The target is the transcription antitermination protein NusB from Synergistaceae, with this sequence: MTRELPKKRRRARELALQLGYLMDMRQELGINEVLGSLPLDEEDPEVRDYAVALTSGLYRERQRLEGILRERLVGWRPERMVAVDRVAIRLAILEGYLERLVPFPVAISEAVELAKLFGTEDSGRFVNGVLGRIFKDLEDVNEESHPS

The starting design is a minibinder of 73 residues: MDPIDKAVEKLLKYLKKKKINFSEAKTRRRLKKDMSGYLPLIKARAKHRGENLSDDDLYERLFKIFKNIIIKQ

The site is mostly helical. Target residues Y21, L22, M25, L29, L117 and F118 offer hydrophobic surface, with charged R11 and E14 in one area and R26 and E28 in another. The binder's second helix runs from R26 and E28 past Y21 to F118 and E14, while its third helix lies against L22, M25 and the stretch from L29 to L38. All structures and binding changes described here are computed by a structure prediction model, not measured.

The first trial substitutes A to L at binder position 44, where alanine in the second helix rests against target F118. The change is predicted to hurt binding severely. No reliable bound arrangement emerges, so contacts cannot explain the loss, though a branched hydrophobic side chain may fit poorly here.

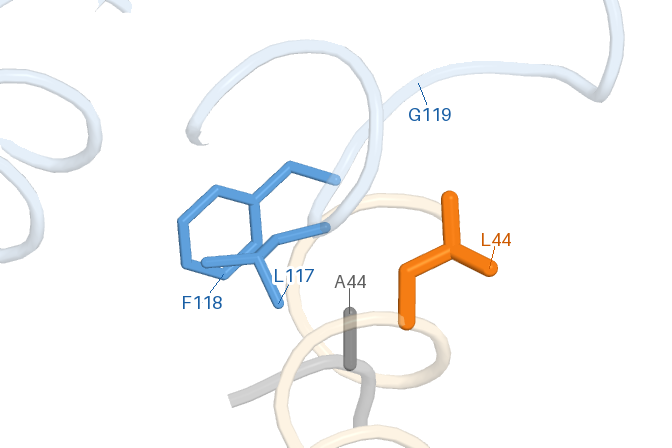
A to L at position 44 beside target L117, F118 and G119, with the old side chain gray, the new one orange and target residues blue. Each close-up shows one of several predicted models, with close polar atoms joined by dashes; only those that persist from model to model count as bonds in the text.

The next trial combines R to E at position 30 with I to F at position 69. Binder R30 forms a salt bridge with target E28 near R26, and binder I69 contacts target L22, L29 and S37. Carrying both, the design is probably a much weaker binder than the running best. The model cannot place it with confidence. Charge reversal, added bulk or both could be responsible.

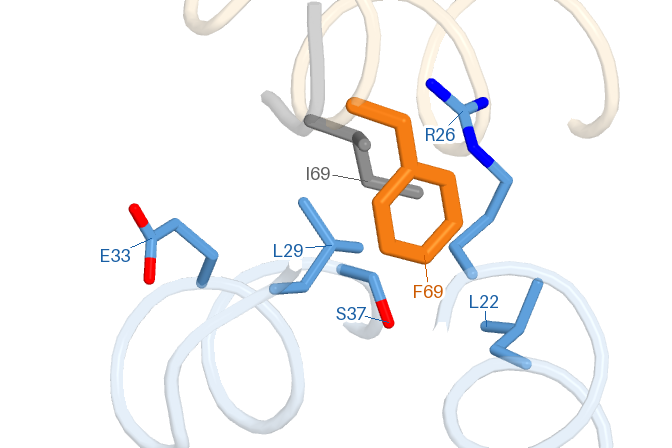
I to F at position 69, with target L22, R26, L29, E33 and S37.

In the third helix, I to V at position 65 shortens a side chain that leans on target L38. Compared with the running best, the variant shows a predicted gain in affinity. V65 contacts target L22 instead, as does binder Y38, while binder I69 trades L22 for E33. Removing a methylene group may let the helices settle more comfortably around L22. This design becomes the running best.

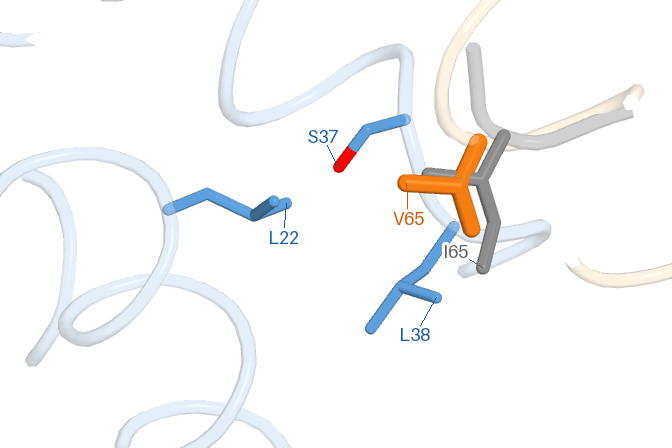
I to V at position 65, with target L22, S37 and L38.

R to K at position 30 is tried with A to G at position 44. The arginine lies against target R26 and pairs with E28, and the alanine touches F118. If these substitutions go ahead, the running best is expected to remain by far the better binder. K30 stays beside the positive R26 but loses the salt bridge, G44 only grazes L117 and F118, and binder H48 loses its hydrogen bond to target E14. Glycine also tends to destabilize helices, so either substitution could contribute.

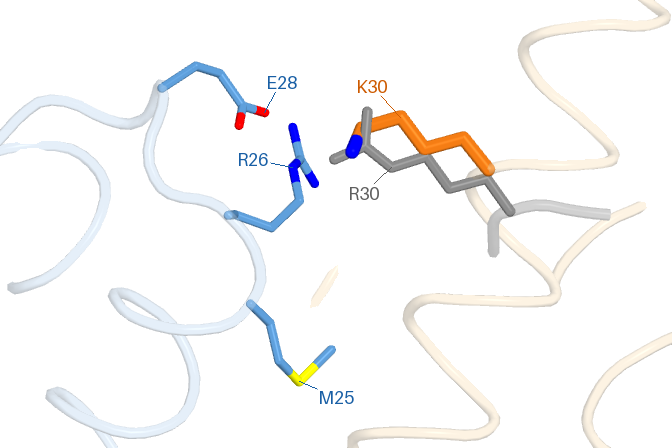
R to K at position 30, with target M25, R26 and E28.

L to R at position 41 replaces a leucine nestled among target Q18, Y21 and F118. The modelled complex seems far more loosely bound. It has no dependable pose, but a plausible inference is that a charged group is costly to bury between two aromatic rings.

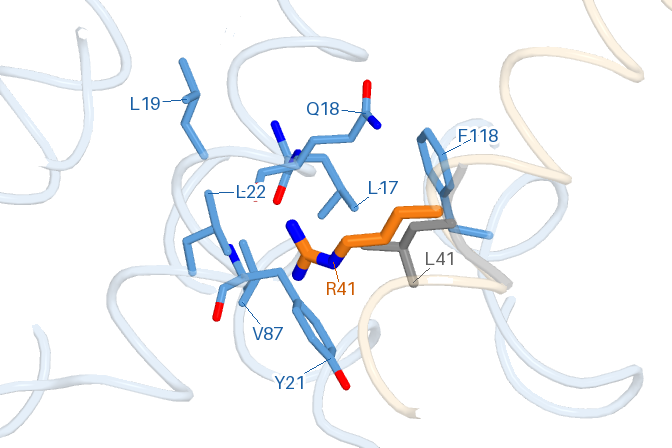
L to R at position 41, overlaid on the earlier design's pose, near target Q18, Y21 and F118.

G to Q at position 37 adds a side chain where the binder backbone hydrogen bonds to target Y21. Under this substitution, predicted binding is much worse. Q37 reaches target M25, and the hydrogen bond disappears. Glycine may allow a close approach that glutamine hinders in these surroundings.

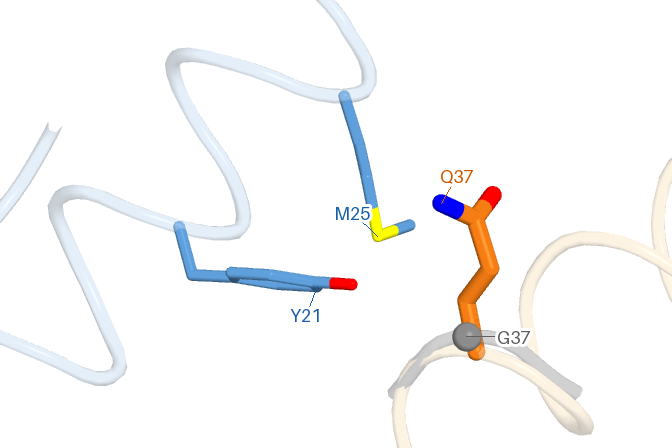
G to Q at position 37, with target Y21 and M25.

H to F at position 48 exchanges a histidine that hydrogen bonds to target E14 and rests on L117. The change is expected to hurt binding badly. The model finds no convincing pose. Phenylalanine keeps a ring but cannot donate a hydrogen bond to E14, which may be part of the reason.

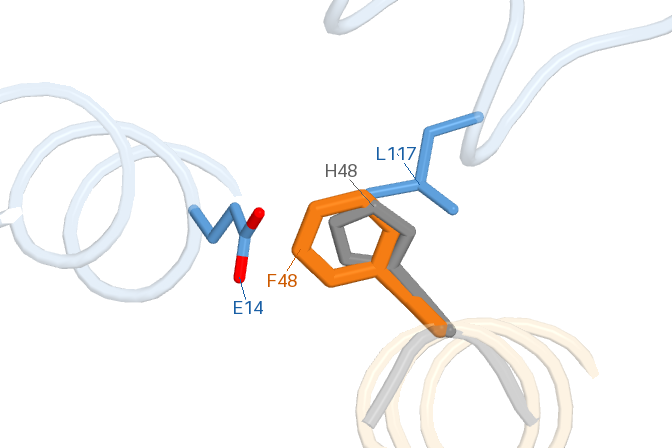
H to F at position 48, overlaid on the earlier design's pose, with target E14 and L117.

Another trial pairs H to R at position 48 with K to T at position 64. Binder H48 engages target E14 and L117, whereas K64 only brushes S37. This variant is probably a far weaker binder than the running best. R48 forms a salt bridge with E14 and keeps L117, but brings its charge close to target R10. T64 makes no lasting contact. Repulsion may outweigh the new salt bridge, although the two substitutions cannot be separated.

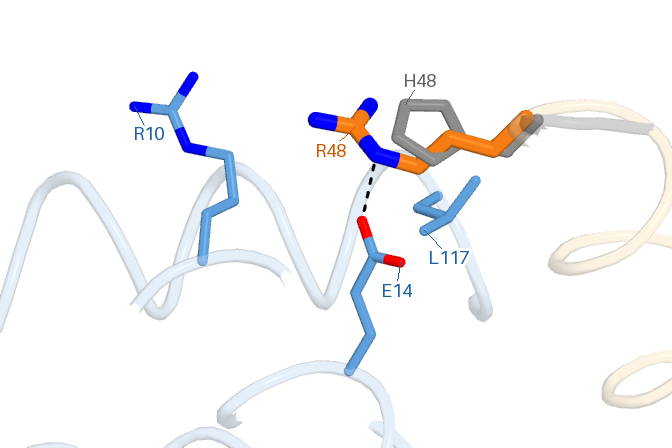
H to R at position 48, with target R10, E14 and L117.

L to Y at position 41 comes with I to T at position 42. The leucine contacts target Q18, Y21 and F118, and the isoleucine has only marginal contact with Q18. Against the running best, the variant shows a large predicted loss of affinity. No trustworthy pose results. Tyrosine may be too bulky for the leucine's space, or threonine may weaken the binder's own packing.

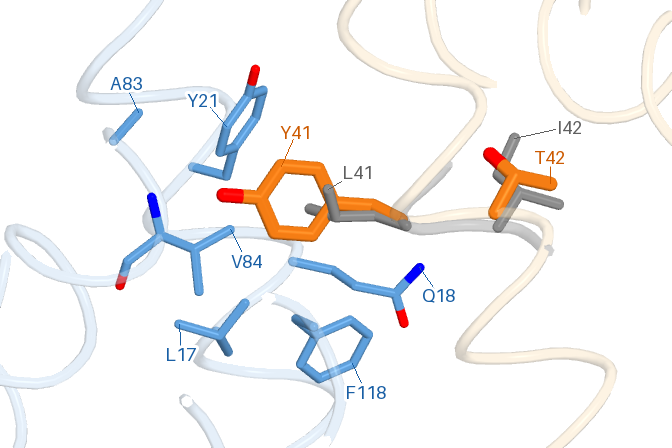
L to Y at position 41 and I to T at position 42, overlaid on the earlier design's pose, near target Q18, Y21 and F118.

A to K at position 44 is combined with I to V at position 69. The alanine sits on target F118, and the isoleucine on L29 and E33. If both go ahead, the running best is predicted to be outperformed. K44 keeps the F118 contact and hydrogen bonds to the target backbone at F118 and G119. V69 touches target L22, R26 and L29, and binder V65 gains S37. Lysine's slender chain can lie along a ring while its amine reaches backbone carbonyls, and valine may seat the third helix better. This trial cannot divide the credit, and both substitutions are carried into the new running best.

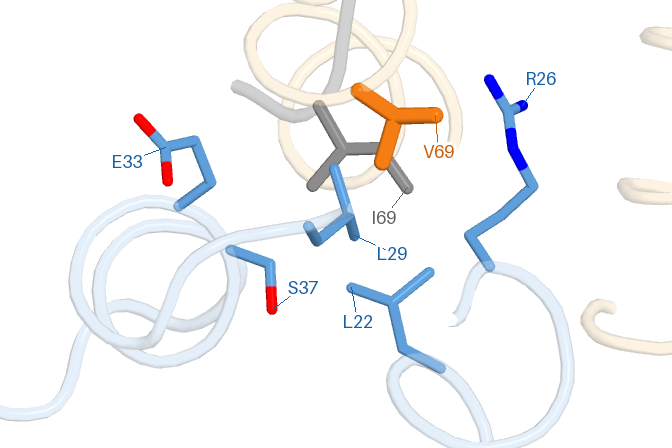
I to V at position 69, with target L22, R26, L29, E33 and S37.

K to H at position 64 and N to L at position 68 alter two residues that skim the target, the first at S37 and the second at E33, G36 and S37. The predicted complex seems about as tightly bound. H64 hydrogen bonds to the backbone of target G36, and both new residues touch S37. However, binder R45 loses its salt bridge with E14 and V69 loses L22. Gains and losses may cancel, and neither substitution is kept.

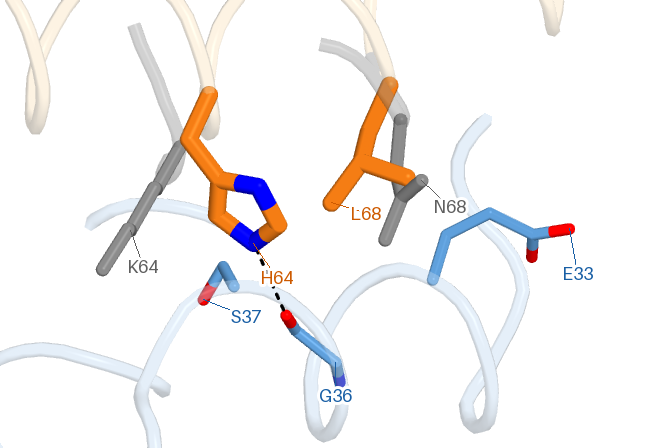
K to H at position 64 and N to L at position 68, with target E33, G36 and S37.

V to I at position 69 restores the original residue where valine touches target L22, R26 and L29. Under this reversal, computed binding is worse. I69 keeps L22 and L29 but not R26, and binder V65 loses S37. Because K44 is unchanged, the comparison shows that valine itself contributes, perhaps by letting the third helix sit closer.

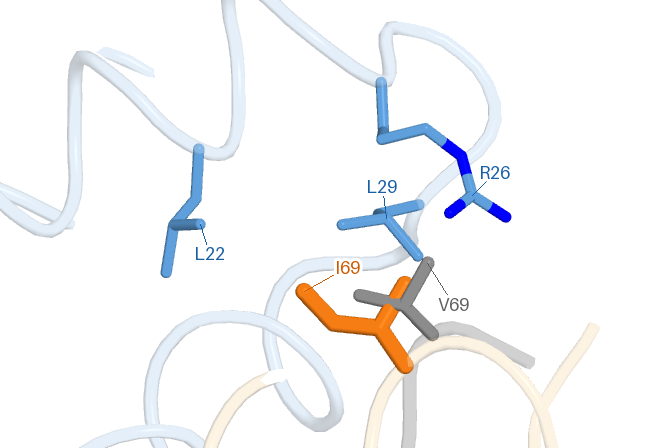
V to I at position 69, with target L22, R26 and L29.

G to Q at position 37 is now tried in the design containing K44 and V69, where the glycine backbone still bonds to target Y21. The change is predicted to hurt binding greatly. Again Q37 touches M25 and the hydrogen bond is lost, and binder R49 also slips off target R11. The substitutions at 44 and 69 apparently do not make room for glutamine.

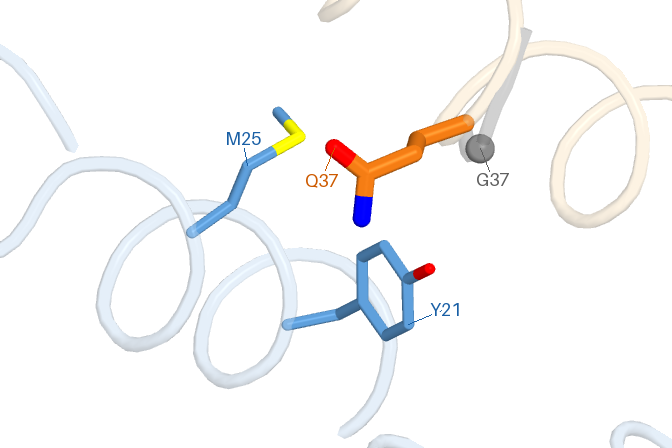
G to Q at position 37 in the design containing K44 and V69, with target Y21 and M25.

The following trial joins G to Q at position 37 with R to V at position 45. The glycine bonds to target Y21, while the arginine pairs with E14, contacts L15 and F118, and lies near the like charge of R11. Carrying both, the design probably binds much as the running best does. Q37 retains the backbone hydrogen bond and touches Y21 and M25, and V45 contacts Q18 and F118. Since glutamine alone is so costly, valine appears to compensate, perhaps by letting the helix shift or by relieving repulsion from R11. The running best is unchanged.

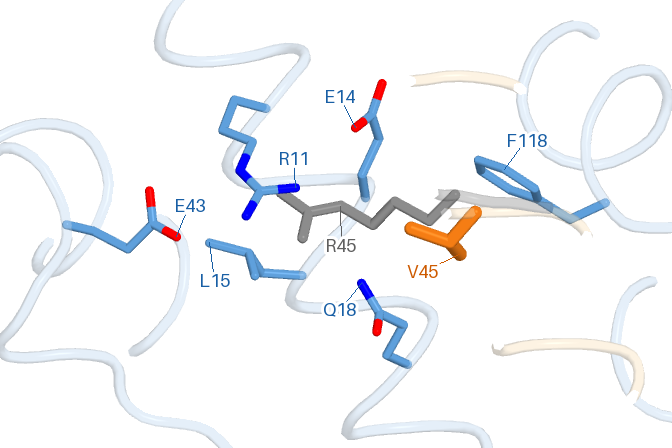
R to V at position 45, with target R11, E14, L15, Q18 and F118.

R to E at position 30, this time alone, reverses the charge of a residue that rests on target R26 and pairs with E28. Relative to the running best, the variant shows a steep predicted loss of affinity. The model gives it no settled pose. Glutamate might seem suited to R26, but it would also face E28, and binder D34 already supplies a partner for R26. The arginine's pairing with E28 probably matters more.

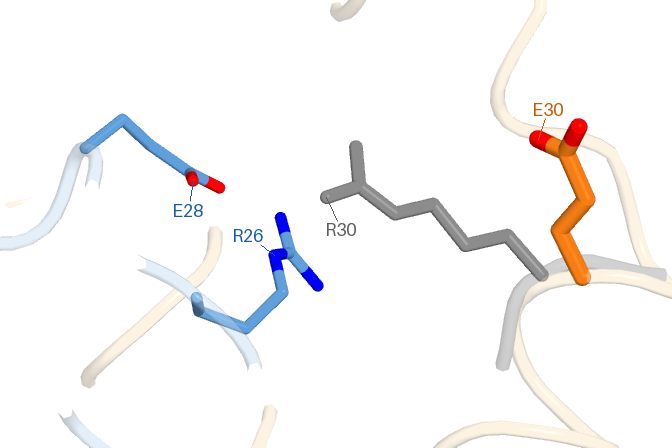
R to E at position 30, overlaid on the earlier design's pose, with target R26 and E28.

Near the binder's C terminus, K to N at position 72 replaces a lysine lying against target E33. If this goes ahead, the running best is expected to be roughly matched. N72 keeps that contact, while binder N68 hydrogen bonds to the E33 backbone and touches G36. A positive charge seems unnecessary here, but without a gain the lysine stays.

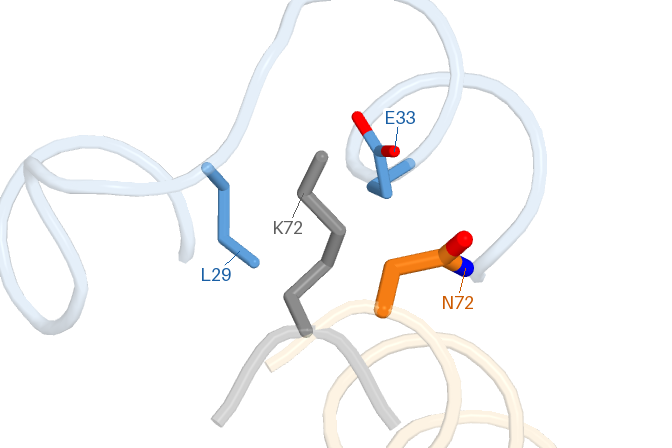
K to N at position 72, with target L29 and E33.

K to I at position 44 replaces the lysine that lies on target F118 and bonds to the backbone of F118 and G119. The modelled complex seems much more loosely bound. I44 contacts L117 and F118 but cannot make those hydrogen bonds, and binder R49 loses its contact with R11 and its salt bridge with E14. Extra hydrophobic contact appears a poor exchange for these interactions.

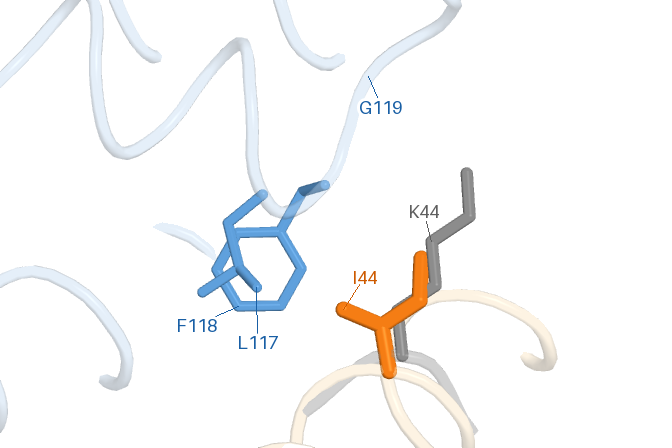
K to I at position 44, with target L117, F118 and G119.

K to F at position 44 puts a ring in place of the same lysine, with its contacts to target F118 and G119. Under this substitution, predicted binding is far worse. No credible pose is found. Together with leucine and isoleucine, the result suggests that hydrophobic bulk is unwelcome here, even beside an aromatic target residue.

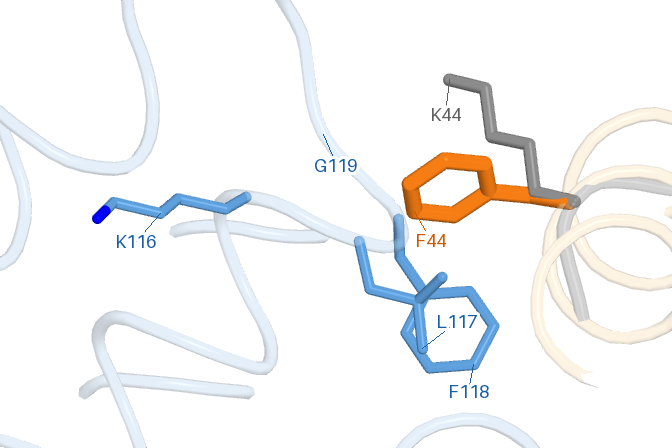
K to F at position 44, overlaid on the earlier design's pose, with target K116, L117, F118 and G119.

G to Q at position 37 is paired with N to L at position 68. The glycine bonds to target Y21, and the asparagine lightly touches E33, G36 and S37. The change is predicted to hurt binding heavily. L68 contacts G36 and S37, while binder R45 loses its salt bridge with E14 and V69 loses L22. Those losses also accompanied the neutral trial containing L68, so they do not readily explain this result. Q37 keeps the backbone hydrogen bond, so preserving that bond is evidently not enough.

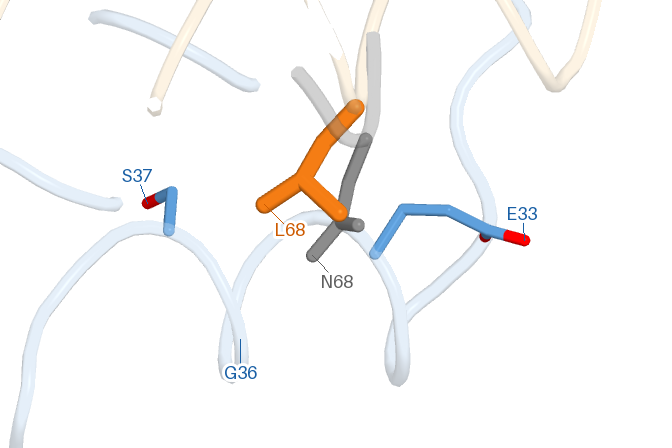
N to L at position 68, with target E33, G36 and S37.

The best design overall carries A to K at position 44, I to V at position 65 and I to V at position 69. It is predicted to bind far better than the start, and its interface is modelled with confidence. Its sequence is: MDPIDKAVEKLLKYLKKKKINFSEAKTRRRLKKDMSGYLPLIKKRAKHRGENLSDDDLYERLFKVFKNVIIKQ

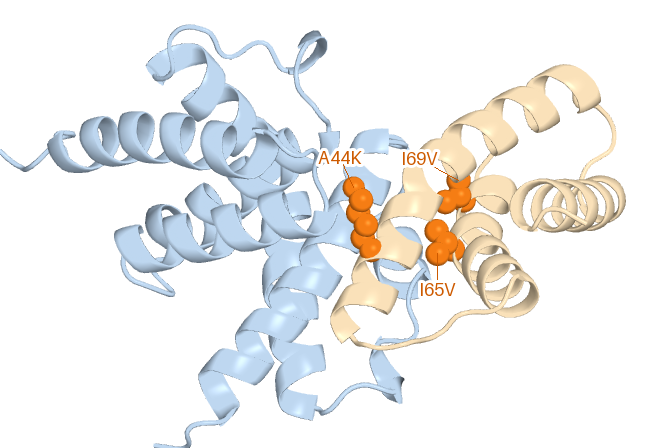
The whole final complex, with the target pale blue, the binder pale orange and the side chains that differ from the start as orange spheres.

For this target, the predictions favor a compact hydrophobic center with well-placed polar groups around it. Binder L41 sits among target Q18, Y21 and F118, supported by Y38 on Y21 and F66 on M25. Valine is preferred to isoleucine at binder positions 65 and 69, around target L22. Glycine is the safer choice at position 37 against target Y21, since glutamine is tolerated only alongside valine at 45.

At the edges, the predictions favor binder R30 paired with target E28, and a slender hydrogen bond donor such as lysine at 44 reaching the backbone of F118 and G119. Histidine suits position 48, where it meets target E14 and L117. The design also retains salt bridges from binder D34 to target R26 and from R45 and R49 to E14, while positions 64, 68 and 72 appear more permissive. The choices to avoid are a negative charge at 30, arginine and possibly tyrosine at 41, bulky hydrophobic residues at 44, and phenylalanine and possibly arginine at 48.